Design review of a minibinder against an L,D-transpeptidase domain

The target was an L,D-transpeptidase catalytic domain-containing protein from Verrucomicrobiales, possibly one domain of a longer chain. All structures and binding outcomes described here were computed rather than measured.

Target sequence: MRGRPSLVINLGEQMVYLFKGGELAGGSPISSGSEGYDTRPGRYSVIEKDIDHKSSIYGDYEDYQGNVIMQNIDNRKDPRPPDTRFEGAKMYYFMRIYGGVGMHQGYLPGYPASHGCIRLPGHMAEKFYYACPQGTPVQVVP

Starting design, 64 residues: MVITIKITEEEARALRKNPRKLKEIMEKYKESSNEYVFIFLEKVDGDYYLVIVVEKQKKEDSNF

Predicted starting complex, target first:
Amino acid sequence: MRGRPSLVINLGEQMVYLFKGGELAGGSPISSGSEGYDTRPGRYSVIEKDIDHKSSIYGDYEDYQGNVIMQNIDNRKDPRPPDTRFEGAKMYYFMRIYGGVGMHQGYLPGYPASHGCIRLPGHMAEKFYYACPQGTPVQVVP
Amino acid sequence: MVITIKITEEEARALRKNPRKLKEIMEKYKESSNEYVFIFLEKVDGDYYLVIVVEKQKKEDSNF
């Protein structure tokens, strides 16, 4: 398939579709934001790419001995406990669409389970990263 | 595991009009909850193909 890439993320289906020149080029399951961390429908684009992204927002709070004190946090919503530090999560093949939300490699339990990001299977995250330059349209629908 | 299925142009057009049918196809090839299935559509020398990929997930993948 040839042509300009575009993505449609269907939250109800938990699927992403890749189009090239308006033709369907593929599909993949996803895991989007869970209740309380809903991924927001809208018309976006790939505004930033980072193959080896370390989140400044999502991660864990650890003590100074390296023990995880509070896991799976959003540092904008979850207050940091005393005597802890933020340890950002690694998000491979990251493509940002808005705010702290992007697409990246992650675990797919079969339902929406993230803090708002769109998780892709590892092989598919890589293929999408190289197929979708900055500016690629990304439509998120319920 | 990779499975390649030749499809007709009419079938390819139908999938373009209703992409959620890819999900139905994926469910036919998914054998356990530890697998994910994804699909590419390829056009080669005027013929259309579904390329169906079945892979196991790794628990160490990101949970964010």

The binder's second helix laid Pro19, Leu22 and Met26 over the target's Met15, Tyr17, Leu24 and Pro29. Its second strand paired with a target strand, Ile39 to Gly27 and Leu41 to Ala25, while binder Phe38 and Phe40 leaned on the target helix carrying His123, Met124 and Lys127. The binder's tail ran along target Gln105 to Leu108 and ended with Phe64 among the target's Tyr58, Asn72, Ala89 and His115. This served as the first working design.

Mutant 1. The modeled complex suggested that E55K with N63R did not change binding appreciably. Lys55, on the binder's third strand, rested on target His123, which the glutamate had only grazed. In the tail, Arg63 kept the backbone hydrogen bond to target Arg119 and added a salt bridge to target Asp60. Exposed charge pairs often gain little over contact with water, which may explain the result. Neither mutation was kept.

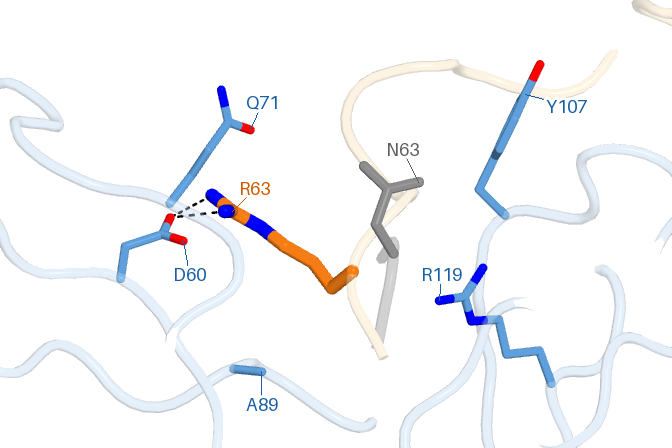
N63R near target Asp60 and Arg119, with the old side chain gray, the new one orange and target residues blue. Dashes in these pictures mark polar contacts in a single prediction; some don't hold up in repeat predictions, and the text doesn't count them.

Mutant 2. Under R20T and F64I, predicted binding was essentially unaffected. Binder Thr20 replaced a salt bridge to target Glu13 with a hydrogen bond and packing. The smaller Ile64 held target Tyr58 and Ala89 and reached Met91, but gave up others, including Asn72 and His115. The new contacts may have offset the losses, and the working design stood.

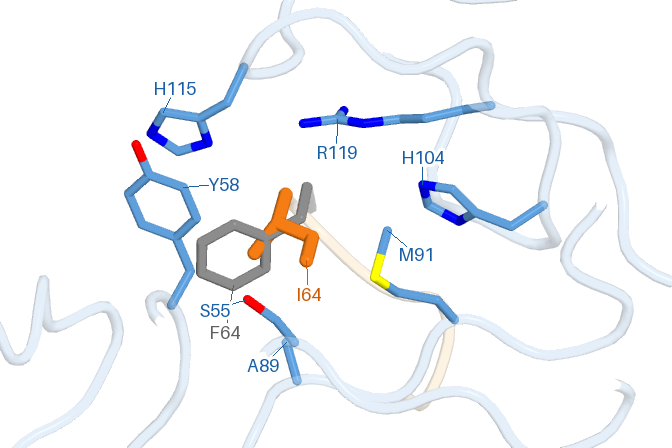
F64I among target Tyr58, Ala89, Met91 and His115.

Mutant 3. The prediction was that L22I with D61E weakened binding greatly. Binder Ile22 kept target Leu24 but lost Tyr17, and Glu61 lacked the aspartate's hydrogen bond to target Gln105. Binder Lys23 and Leu41 lost packing too. A branch so near the backbone may have unsettled the second helix, though this pair could not separate the causes. Both were dropped.

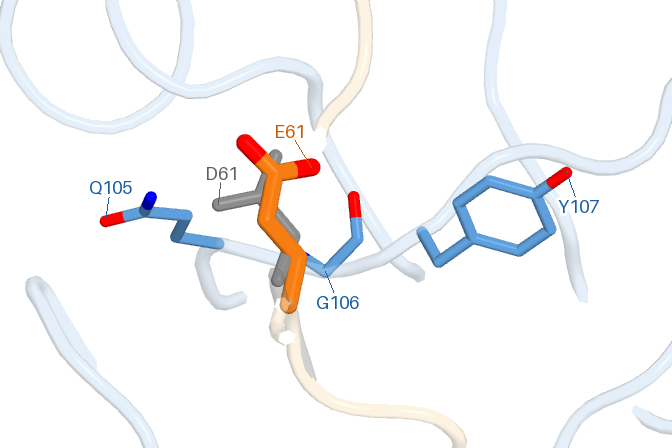
D61E beside target Gln105, Gly106 and Tyr107.

Mutant 4. When introduced into this binder, Y36L and L41F impaired predicted binding. Leu36, on the second strand, added target Leu108 to its contact with Pro121, and Phe41 kept the leucine's partners. Elsewhere, binder Arg16 traded its salt bridge to target Glu23 for other contacts, Leu22 left target Tyr17, and Phe40 left target Met124. The larger ring may have displaced its neighbors. The pair was discarded.

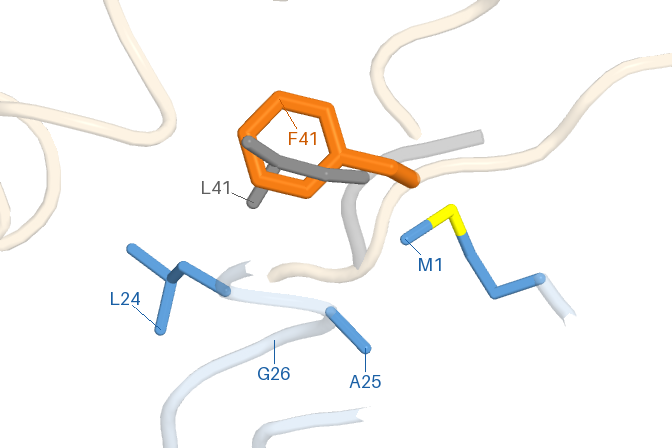
L41F beside target Met1, Leu24, Ala25 and Gly26.

Mutant 5. The R16Q, D61E and F64Y mutant was predicted to bind tighter than the working design. Gln16, on the binder's first helix, exchanged the salt bridge for packing on target Glu23 and Leu24 and a hydrogen bond to the Leu24 backbone. Glu61 this time kept the bond to target Gln105. Tyr64 retained the ring's contacts, added target Met91 and hydrogen-bonded to the backbone of target Gly59, a natural partner for a hydroxyl. No one mutation could be credited, and all three entered the working design.

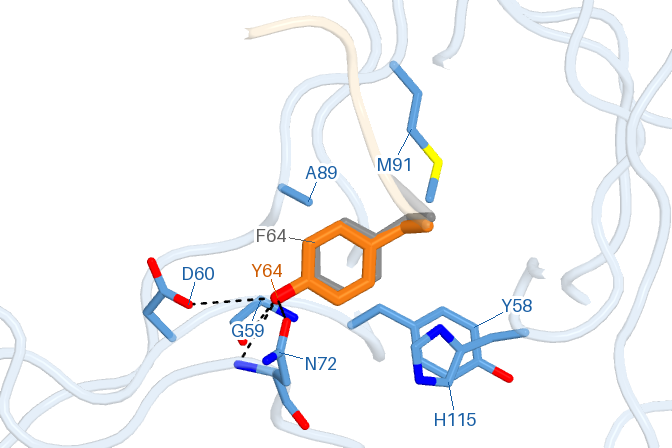
F64Y among target Tyr58, Gly59, Asn72, Met91 and His115.

Mutant 6. The model suggested that P19V with E61V loosened binding severely. Binder Val19 stayed on target Tyr17 but lost Leu24, and Val61 kept its packing without being able to hydrogen-bond to target Gln105. Binder Gln16, Leu22 and Lys23 also lost contacts. Proline suits the start of a helix, so its removal may have disturbed the whole patch. Neither mutation survived.

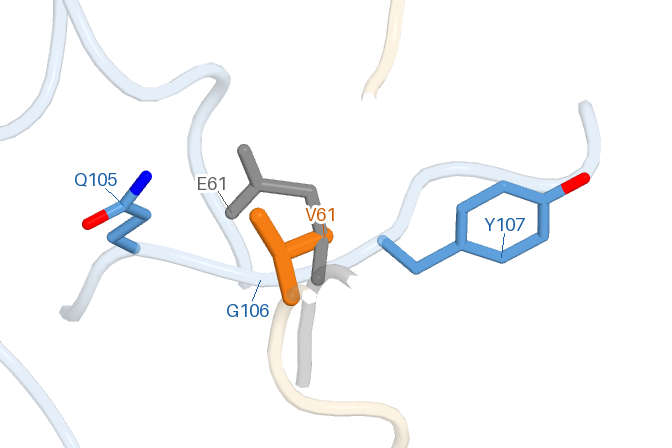
E61V beside target Gln105, Gly106 and Tyr107.

Mutant 7. With E61D and N63K, computed binding was about the same. The shorter Asp61 lost target Gln105 but stayed on Gly106 and Tyr107, while Lys63 added packing on target Tyr107. Either acid seemed acceptable at binder position 61, which pointed to L22I as the likelier problem in mutant 3. The working design was unchanged.

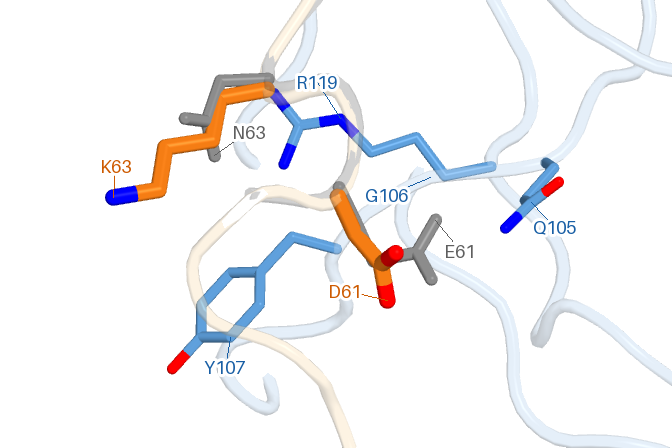
E61D and N63K near target Gln105, Tyr107 and Arg119.

Mutant 8. R20H with E61Q was expected to leave binding much as it was. Binder His20, like the earlier threonine, hydrogen-bonded to target Glu13 and lay against it. Gln61 lost target Gln105 at no evident cost, so neither that bond nor the salt bridge appeared essential. This shifted suspicion in mutant 6 toward P19V. Neither mutation was adopted.

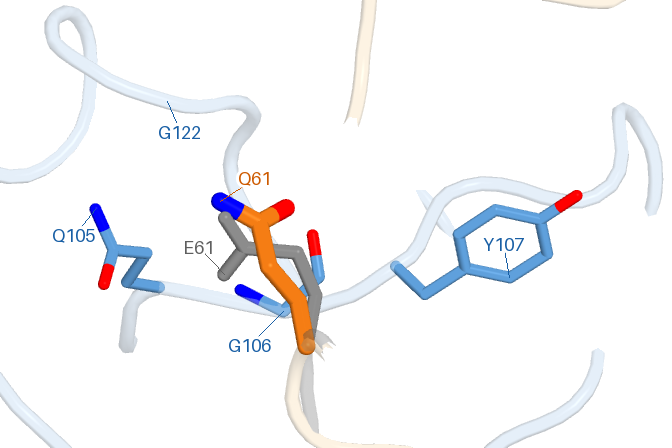
E61Q beside target Gln105, Gly106 and Tyr107.

Mutant 9. Introducing Q57V and E61Y had no clear effect on predicted binding. In the binder's tail, Val57 kept target Tyr107 but lost Leu108 and the hydrogen bond to its backbone. Tyr61 lost the bond to target Gln105 while reaching Gly122. Binder Tyr36 moved its hydrogen bond from target Gly122 to Leu108, perhaps filling in for the glutamine. The working design stood.

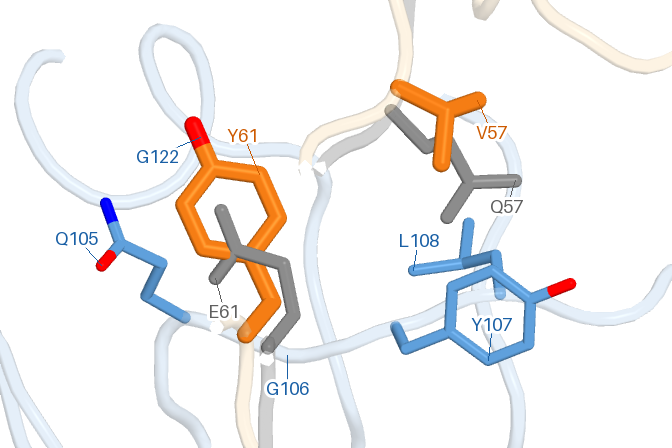
E61Y and Q57V near target Gln105, Tyr107, Leu108 and Gly122.

Mutant 10. The V37L and E61Y mutant and the working design were predicted to bind about equally. Leu37, on the binder's second strand, only brushed target Pro29, as the valine had. Tyr61 again reached target Gly122, and binder Tyr64 lost its backbone bond to target Arg119. Extra bulk at position 61 again showed no benefit, and both mutations were left behind.

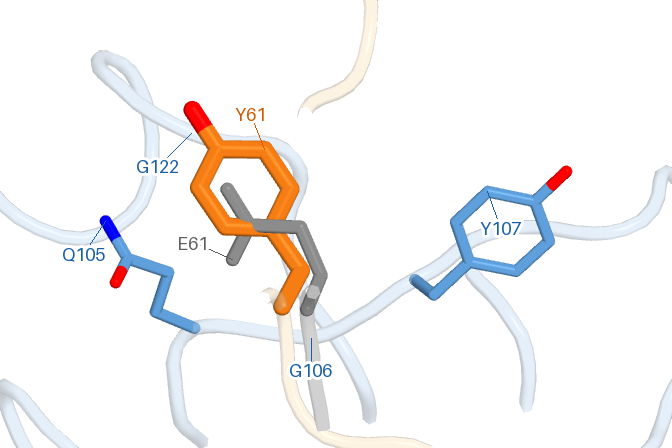
E61Y against target Gln105, Gly106, Tyr107 and Gly122.

Mutant 11. The modeled complex indicated that F40I with Q57M changed binding little. Binder Ile40 kept target Lys127 but lost Met124. Met57, lacking an amide, lost the bond to target Leu108 and kept only Tyr107. New contacts from binder Tyr36 to target Leu108 and from binder Glu55 to the backbone of target His123 may have compensated. Neither mutation was retained.

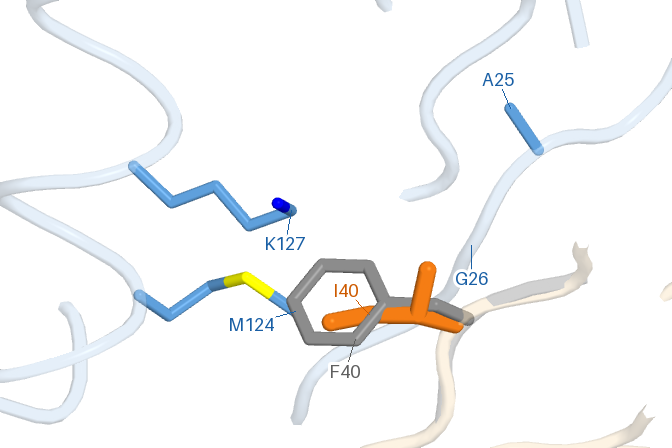
F40I near target Ala25, Gly26, Met124 and Lys127.

Mutant 12. Under L22K and S62E, predicted binding was worse, and the binder shifted on the target. Lys22 gave up packing on target Tyr17 and Leu24 for a salt bridge to Glu13 and a hydrogen bond to Tyr17. Glu62 lost the serine's backbone pairing with target Tyr107, and the shift brought binder Glu9 near the like-charged target Glu23. A charge plausibly suited the hydrophobic patch poorly, though either mutation could have contributed. Both were rejected.

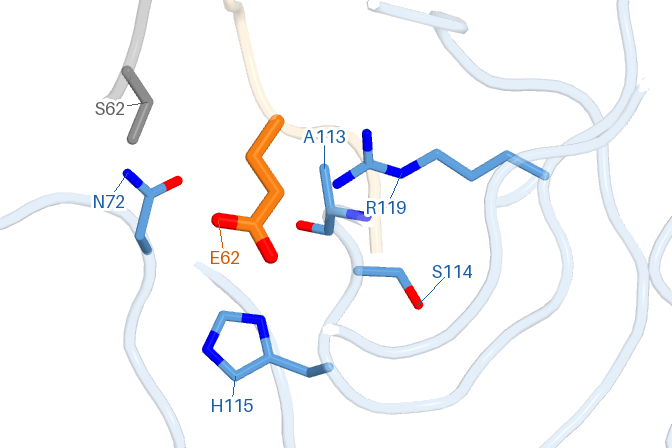
S62E near target Asn72, His115 and Arg119, with the old binder laid onto the new pose.

Mutant 13. The expectation for L15Y with L41D was weaker binding. Binder position 15 scarcely reached target Leu24 as either residue. Asp41 preserved the backbone pairing with target Ala25 but lost the side-chain packing on Leu24 and Ala25. A short, charged group on that nonpolar surface was the more evident liability. The working design remained.

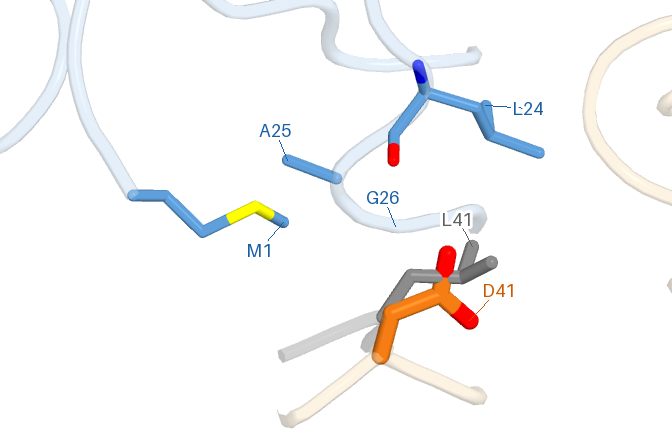
L41D beside target Met1, Leu24, Ala25 and Gly26.

Mutant 14. When introduced together, Y36I and F40L improved predicted binding. Binder Ile36 gave up the hydrogen bond to target Gly122 but touched Pro29 and Leu108 as well as Pro121, a nonpolar cluster suited to an aliphatic side chain. Leu40 kept target Lys127 and lost Met124. Binder Tyr48 and Lys59 also gained packing, on target Met1 and Tyr107 respectively. The credit could not be divided, and the pair joined the working design.

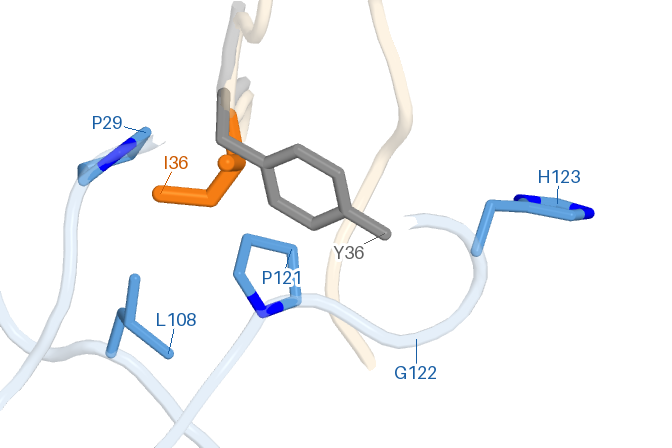
Y36I among target Pro29, Leu108, Pro121 and Gly122.

Mutant 15. Against that working design, the F38G and N63Q mutant was predicted to bind tighter. Binder Gly38 surrendered the ring's packing on target Ser28, His123 and Met124, but Val53, on the third strand, now met His123 and Met124, and binder Met26 reached target Gly27. Removing the ring may have let the sheet settle closer. Gln63 added packing on target Tyr107 and restored the backbone bond to Arg119, so it may have contributed too. Both were carried forward.

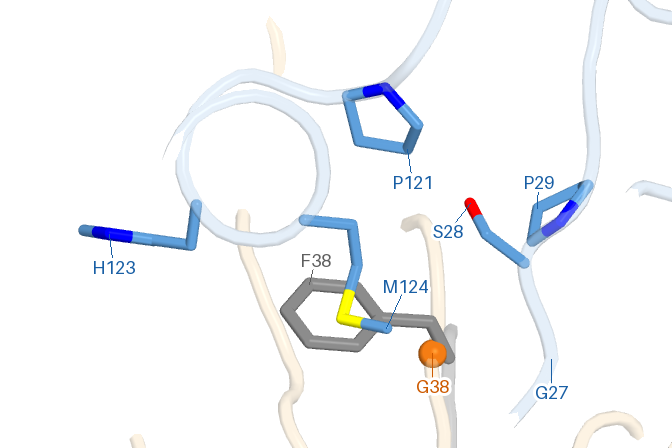
F38G near target Ser28, Pro29, His123 and Met124.

Mutant 16. The model suggested that K23L, S62N and Y64N left binding about level. Binder Leu23 kept target Met15 but lost the bond to the Glu13 backbone. Asn62 lost the pairing with target Tyr107, and Asn64 exchanged the tyrosine's whole network for packing on target Met91. The contacts did not explain why this cost so little. The tolerance at position 62 made L22K more suspect in mutant 12. None of the three was kept.

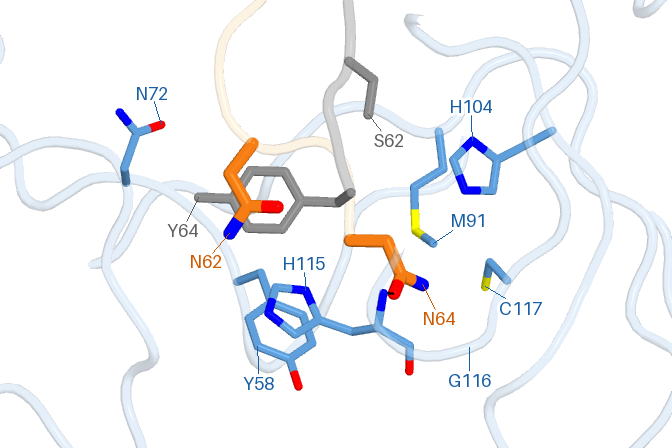
Y64N and S62N near target Tyr58, Asn72, Met91 and His115.

Mutant 17. Under V53T and E55H, computed binding was largely unaffected. The more polar Thr53 kept target His123 but lost Met124. His55 touched only target Pro121, without the glutamate's hydrogen bonds to the backbone of target Gly122 and His123. Those bonds apparently added little, and the working design stood.

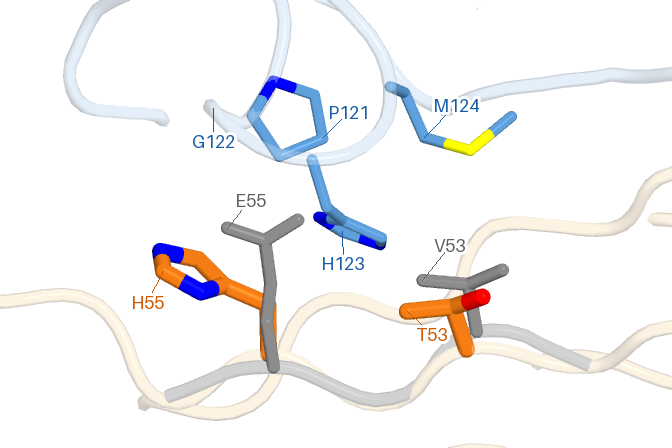
E55H and V53T near target Pro121, Gly122, His123 and Met124.

Mutant 18. The prediction was that I36A with E55R left binding roughly unchanged. Binder Ala36 kept only target Pro121, and Arg55 only target His123, while binder Val53 lost target Met124. Since alanine was tolerated, the gain in mutant 14 may have owed more to losing an aromatic ring than to the isoleucine's packing. Neither mutation was adopted.

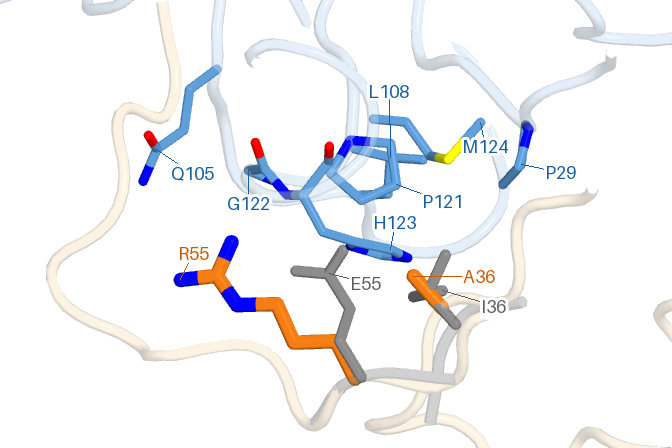
E55R and I36A near target Pro29, Leu108, Pro121 and His123.

The best design overall was mutant 15, carrying R16Q, Y36I, F38G, F40L, D61E, N63Q and F64Y. It was predicted to bind far better than the starting design, and its interface was modeled with confidence.

Final design: MVITIKITEEEARALQKNPRKLKEIMEKYKESSNEIVGILLEKVDGDYYLVIVVEKQKKEESQY

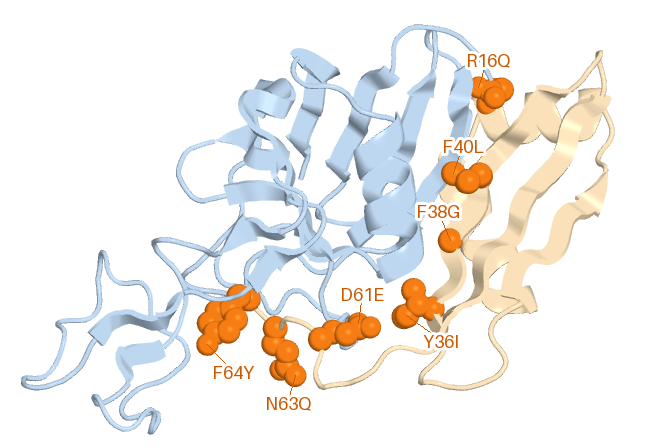
The final complex, with the target pale blue, the binder pale orange and side chains that differ from the start as orange spheres.

The predictions favored a close hydrophobic fit over target Tyr17 and Leu24, supplied by binder Pro19, Leu22 and Leu41, beside backbone pairing from binder residues 39 and 41 to target Gly27 and Ala25. Every mutant that fared worse altered position 19, 22 or 41, although always alongside another mutation. The substitutions to avoid on that evidence were valine at 19, isoleucine or lysine at 22, and phenylalanine or aspartate at 41.

Facing target Pro121 to Lys127, the predictions favored smaller side chains than the starting aromatics: isoleucine or alanine at binder position 36, glycine at 38 and leucine at 40. This apparently left room for binder Val53 against target His123 and Met124, and Leu40 also touched Met124 in the final model.

Binder Gln16, Gln63 and Tyr64 each arrived in a favored combination and were reasonable to keep, though none was shown to be necessary. Positions 20, 55, 57, 61, 63 and 64 accepted varied side chains, and added salt bridges brought no evident gain. What the predictions favored most was an undisturbed nonpolar patch around target Leu24 and little bulk against the target's His123 helix.